Ranked mutants of a minibinder against a Bergeyella zoohelcum protein

The target is the Fe/B12 periplasmic-binding domain-containing protein of Bergeyella zoohelcum.

Target sequence: MKIISLVPSLTETLVDFGLREDELVGRTKFCIHPSPFIDQIPIIGGTKNIRIEKILELQPDLVIASKEENVKEQIEELQKYVPVMVTDIATISDAIHTMKIIAEKIGKKTTAMPIISVIEEMYQTSQESLGKTVSYLIWTAPNMSIGHDTFIHSMLAHFGFENSMKNHTRYPYISDEILSHSDFIFLSSEPYPFSEKHVALFQEKFPNSQVILVDGEAFSWYGTRMRKSMYYLSELKLSVF

Starting binder, the first parent: MTFRERYEKYQKRFDELVQKEYEEGLASVTKEMNELVGQVYDLFDEAKASPKASPELVEKIDELLHRANDFFVPRW

Folding the sequences together gives this model.
Amino acid sequence: MKIISLVPSLTETLVDFGLREDELVGRTKFCIHPSPFIDQIPIIGGTKNIRIEKILELQPDLVIASKEENVKEQIEELQKYVPVMVTDIATISDAIHTMKIIAEKIGKKTTAMPIISVIEEMYQTSQESLGKTVSYLIWTAPNMSIGHDTFIHSMLAHFGFENSMKNHTRYPYISDEILSHSDFIFLSSEPYPFSEKHVALFQEKFPNSQVILVDGEAFSWYGTRMRKSMYYLSELKLSVF
Amino acid sequence: MTFRERYEKYQKRFDELVQKEYEEGLASVTKEMNELVGQVYDLFDEAKASPKASPELVEKIDELLHRANDFFVPRW
């Protein structure tokens, strides 16, 4: 079975589930994990700019896509030629459910189910509220945050943080007023390339908030990476508690 | 147009579309931003394959490509 993945976090998941280099036949430019195995897999474009002709040349039996990552019109065009599994993951529960479906569809249940069971056990009970509000930033100039229907929100809530934008959807703009009243401002390492200079600028502007540069992959990469994310977020909580 | 001139054109266009999205909303820019991502990707491939583009310029194009690709994620 020849599989192409258009979703970076699911590409990593497929490899962890035991897909070999002759089974995972294509990826996007942004599928960078796991290194170095992934480097040998052909690139067929970006997540928002798939090269349909390159995909078809590889003769895949299945393409894995995401409503969150990929452009609808491009996926609809691709679907005229090849089977596409279109995933829709907004929560930790969605991620675990989707991993089980993928494991069956690719015929890798024996390798995948132990991995999924560990992750399911790790995430089975959400943590008690810390009574702390977080403004999670994914962009600046203008400042953008995350709404309640995002995977990042599900991760924040699981670890006992309150999302300052919990009453909004998608990726709302966030005001300086909301930022100034947040206990924490998390500057995500992706998609915007926040760095220590931004930490300094935000910390000066919002002195009543604790500004932290956070690993965006830990908050947003659903799938098998969620195991590493549990350790990261547990450590992050200890460092700010 | 040189590779640098195309890069500067696309960088300026990206900045304009970010501002337009802020002022007018996501629907007003979705098609144009998707087209821009494709144009920047093509520029990256061409520049990477050409001795006429410095490694510094290729890296700048790659950074623009990442920003444009990731700027927004509309749900279906």

All structures and changes in binding here are computed predictions, not measurements.

Should the Asp70His mutant bind worse than the parent? No, it is predicted to bind far better. In binder helix 3, Asp70 rests against target Pro191; histidine keeps that contact and adds target Phe30. Its ring probably suits these nonpolar neighbours better than a carboxylate does. Although binder Asn34 and Asn69 lose interactions elsewhere, this mutant becomes the parent.

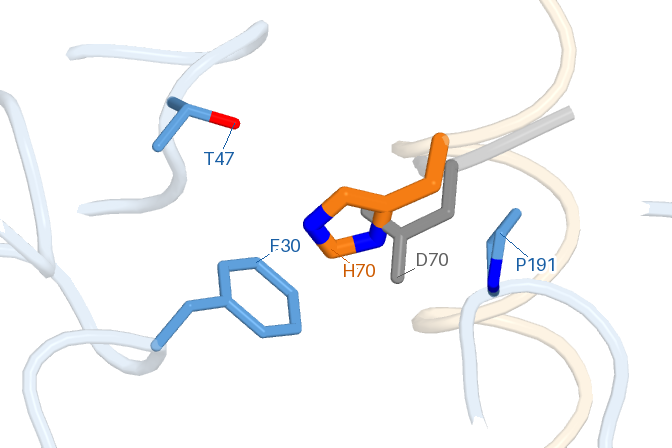
Asp70His, with the old side chain gray, the new one orange, and target Phe30, Thr47 and Pro191 blue. Here and below, any dashes link polar atoms that lie close in one sampled model; some don't hold up in repeat predictions, and the text doesn't count them.

How should Phe72Pro with Arg75Asn rank against the parent? Above it in predicted binding. In the binder's C-terminal loop, Phe72 only grazes target Lys48, whereas proline nestles among target Ile138, Trp139, Met144 and Tyr171. Position 75 leaves target Arg170 for target Lys48, Asn70 and Val71, with a backbone hydrogen bond to target Lys72. Both hydrophobic burial and separating two positive charges could help, but their effects are not isolated. Both mutations carry forward.

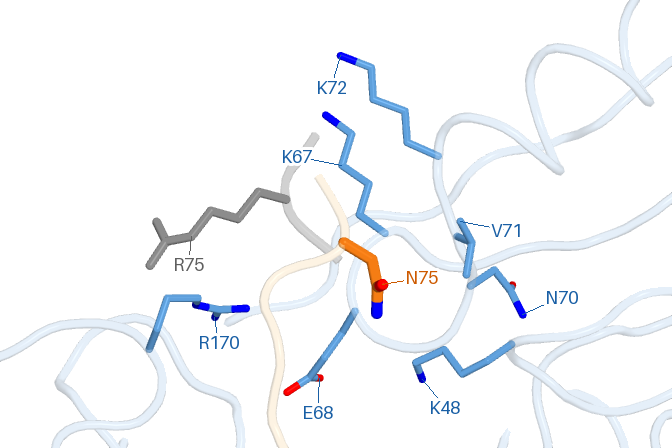
Arg75Asn with target Lys48, Asn70, Val71, Lys72 and Arg170.

What is the predicted effect of Asn75Trp on binding? Negligible. Tryptophan gives up the asparagine's contacts and merely brushes target Glu68, suggesting that those contacts are dispensable. The parent stays.

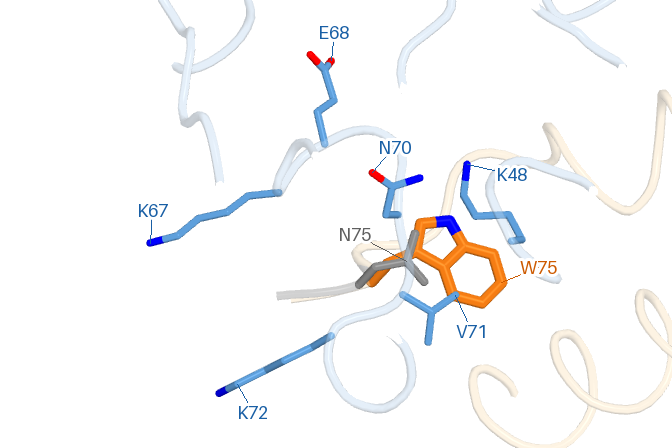
Asn75Trp with target Lys48, Glu68, Asn70 and Val71.

Would dropping Tyr41Ser with Asn75Gln mean missing a better binder? No, it is expected to bind about the same. Tyr41, in binder helix 2, lies across target Lys29, Gly45, Gly46 and Arg51; serine instead hydrogen-bonds to target Asn49 and Arg51, perhaps compensating for the missing ring. Binder Gln75 retains the asparagine's packing without its backbone hydrogen bond. Neither mutation is kept.

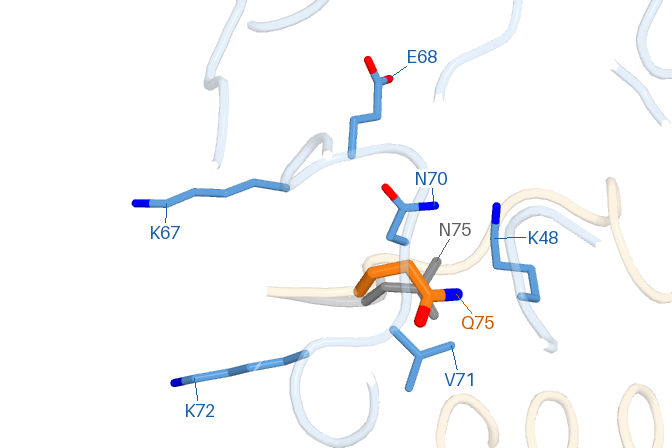
Asn75Gln with target Lys48, Asn70, Val71 and Lys72.

Is Tyr41Thr with Trp76Asp worth keeping? No, predicted binding falls sharply. The binder's terminal Trp76 sits against target Lys67, Lys72, Ile75 and Val86 and hydrogen-bonds to the backbone of target Asn70; aspartate finds no lasting partner. Binder Thr41 trades the tyrosine's packing for a hydrogen bond to target Asn49. Since the previous mutant tolerates a small residue at 41, losing the tryptophan's broad nonpolar surface is the likelier cause, though it is not tested alone.

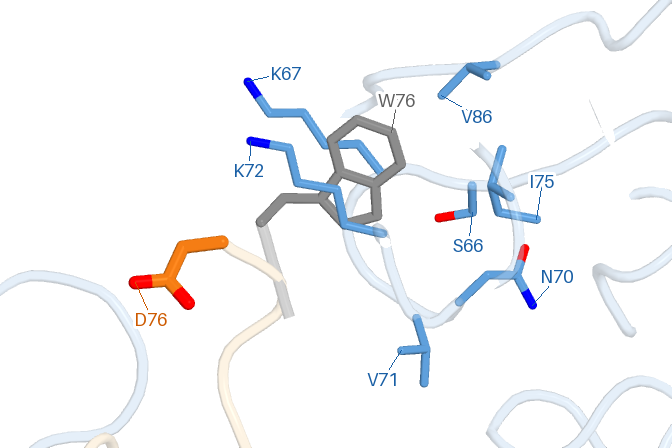
Trp76Asp with target Lys67, Asn70, Lys72, Ile75 and Val86.

What does Val37Glu with Gly38Asn do to binding? The pair is predicted to impair it severely. In binder helix 2, glutamate touches target Lys48 as valine does, while asparagine hydrogen-bonds to target Asn49, which glycine hardly reaches. Elsewhere, binder Arg67 loses its packing against target Trp139, and binder Asn69 against target Lys48. The larger polar residues may disturb the fit, but the contacts do not clearly explain so large a decline. The parent stays.

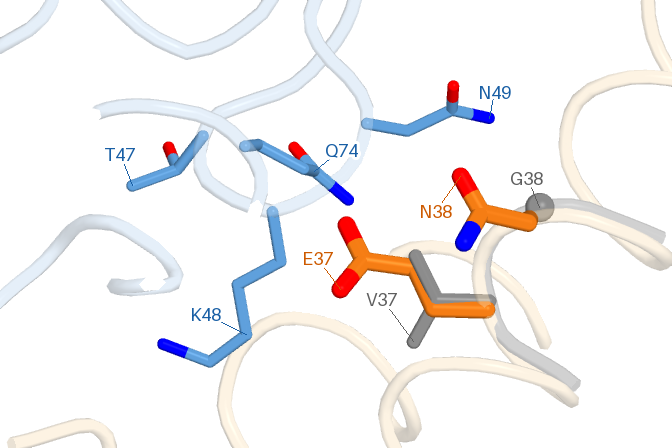
Val37Glu and Gly38Asn with target Thr47, Lys48 and Asn49.

Should Tyr41Phe bind worse than the parent? No, the prediction is about the same. Phenylalanine covers the same target residues, Lys29, Gly45, Gly46 and Arg51, so the tyrosine's hydroxyl appears to add little. The parent retains Tyr41.

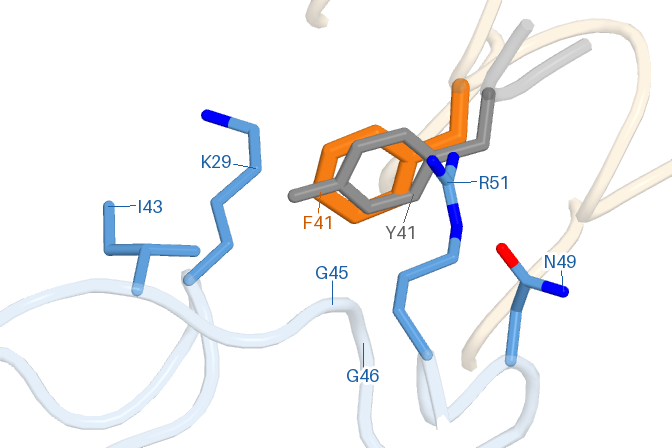
Tyr41Phe with target Lys29, Gly45, Gly46 and Arg51.

Where should Tyr22Lys rank against the parent? Level with it in modelled binding. Tyr22, in binder helix 1, leans on target Pro142 and Tyr173, with a backbone hydrogen bond to the latter. Lysine only skims both, which suggests that this patch contributes little. The mutation is not kept.

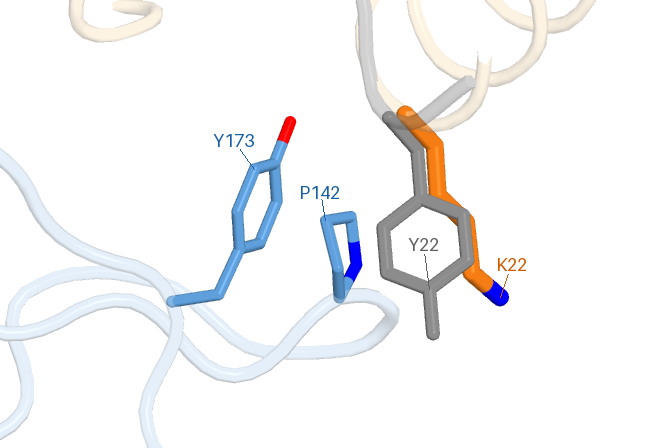
Tyr22Lys with target Pro142 and Tyr173.

What change in binding is expected from Val18Ile? Minimal. Valine in binder helix 1 lies just within reach of target Ala141 and Pro142. Isoleucine also approaches target Trp139, but its extra carbon seems insufficient to make firm contact. The parent stays.

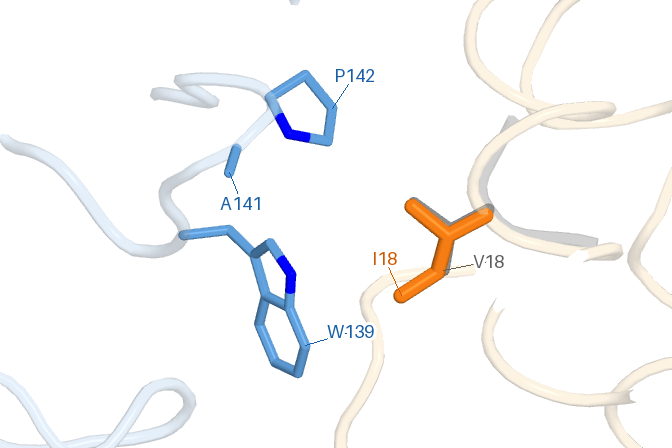
Val18Ile with target Trp139, Ala141 and Pro142.

Would discarding Pro72Leu with Trp76Asn sacrifice a better binder? No, predicted binding declines, and the pair is dropped. Of the proline's target partners, leucine retains only Met144. Binder Asn76 leaves the tryptophan's site and hydrogen-bonds to target Ser9, Glu69 and Ser220. The loop apparently settles elsewhere, where its new contacts do not repay the lost hydrophobic packing; either mutation could be responsible.

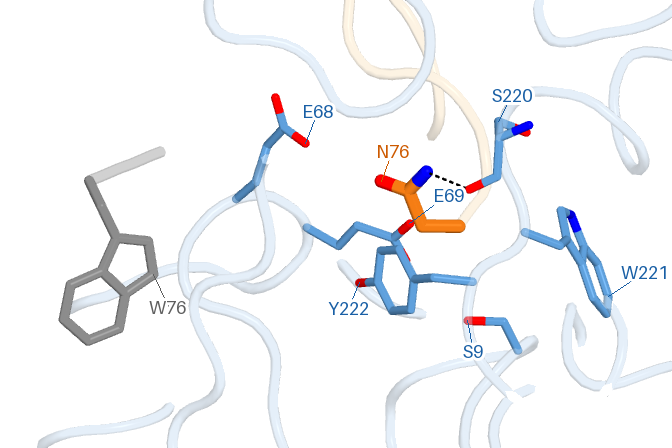
Trp76Asn, with the old binder laid onto the new pose, beside target Ser9, Glu69, Ser220 and Tyr222.

Is His70Gln with Val73Leu worth adopting? Not especially; computed binding barely changes, so the parent stays. Glutamine keeps target Pro191 but loses target Phe30, while binder loop position 73 hardly meets target Tyr171 with either side chain. The earlier gain at 70 may therefore owe more to removing aspartate's charge than to adding a ring.

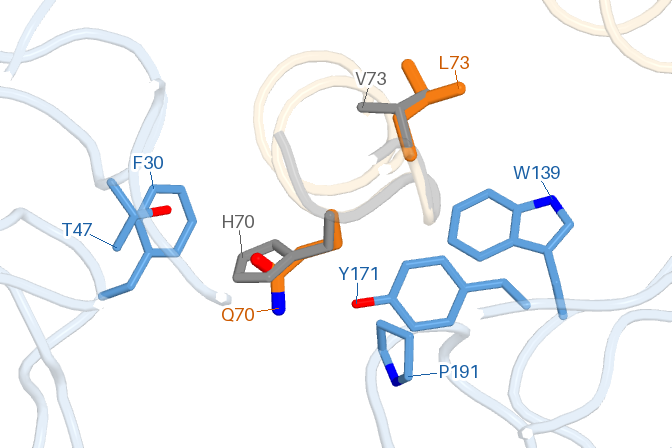
His70Gln and Val73Leu with target Phe30, Tyr171 and Pro191.

How does Phe71Val with Pro72Trp affect binding? It greatly weakens predicted binding. In the binder's loop, Phe71 contacts target Trp139 and Met144, but the shorter valine reaches only Trp139. Tryptophan at 72 abandons the proline's hydrophobic patch for target Lys48 and Val71. Its bulk, the loss of proline's rigidity and the smaller residue at 71 could all contribute. Neither mutation is kept.

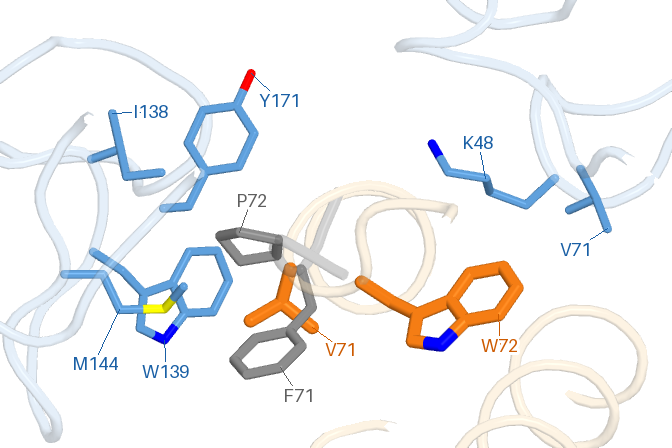
Phe71Val and Pro72Trp with target Lys48, Val71, Trp139 and Met144.

Should Tyr22Phe bind worse than the parent? No, it is predicted to bind about equally well. Phenylalanine preserves the packing against target Pro142 and Tyr173, and the backbone hydrogen bond needs no hydroxyl on the binder. The parent retains Tyr22.

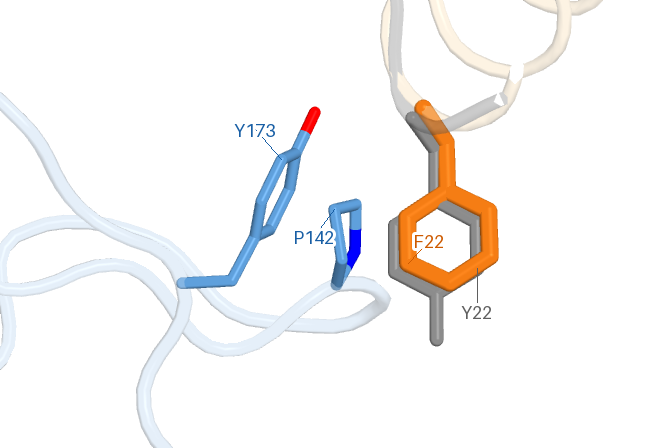
Tyr22Phe with target Pro142 and Tyr173.

How should Arg67Leu rank against the parent? Above it in predicted binding. Arg67, in binder helix 3, touches target Trp139; leucine holds that contact and adds target Tyr192. A compact hydrophobic side chain plausibly fits these aromatic rings without the cost of partly burying a charge. This mutant becomes the parent.

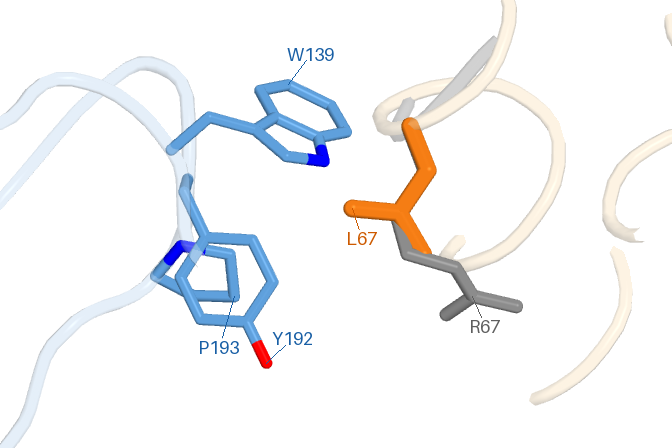
Arg67Leu with target Trp139, Tyr192 and Pro193.

What is the predicted consequence of Glu21Ala with Asn75Glu? Improvement. In binder helix 1, alanine loses the glutamate's side-chain hydrogen bond to target Tyr173 but keeps the backbone one. Binder Asn75 touches target Val71 and bonds to the backbone of target Lys72; glutamate lies against target Lys48, Asn70 and Val71, forming a salt bridge with that Lys48. Charge pairing is a plausible explanation, although neither mutation is tested alone. Both carry forward.

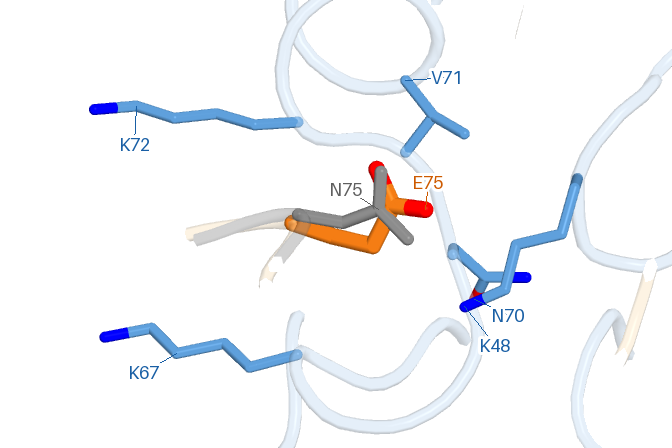
Asn75Glu with target Lys48, Asn70, Val71 and Lys72.

The best design combines Glu21Ala, Arg67Leu, Asp70His, Phe72Pro and Arg75Glu. It is predicted to bind far better than the start, with a confidently modelled interface.

Final sequence: MTFRERYEKYQKRFDELVQKAYEEGLASVTKEMNELVGQVYDLFDEAKASPKASPELVEKIDELLHLANHFPVPEW

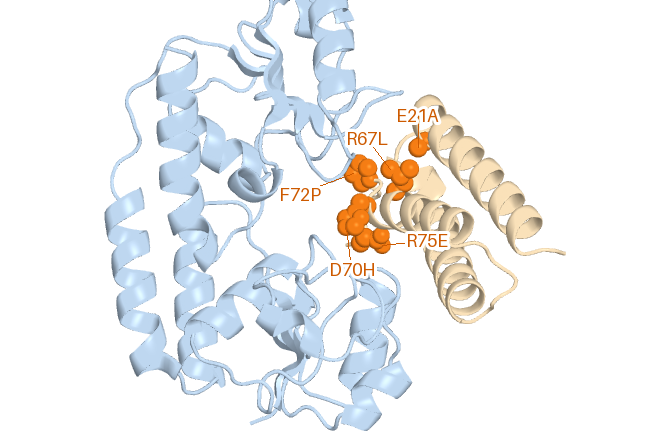
The final complex, with the target pale blue, the binder pale orange, and side chains that differ from the start as orange spheres.

The predictions favor a binder that grips this target through helix 3 and the following loop. They favor leucine at 67 against target Trp139 and Tyr192, an uncharged residue at 70 beside target Pro191, phenylalanine at 71 and proline at 72 around target Met144, and tryptophan at 76 against target Ile75 and Val86. Glutamate at 75, facing target Lys48, is favored together with alanine at 21.

Binder positions 18, 22 and 73 appear tolerant, and 41 accepts phenylalanine or, alongside Gln75, serine. The predictions argue against aspartate at 70 and, on the evidence of paired mutations, against larger polar residues at 37 and 38, or replacing the loop's Phe71, Pro72 and Trp76 with residues that leave their hydrophobic sites uncovered.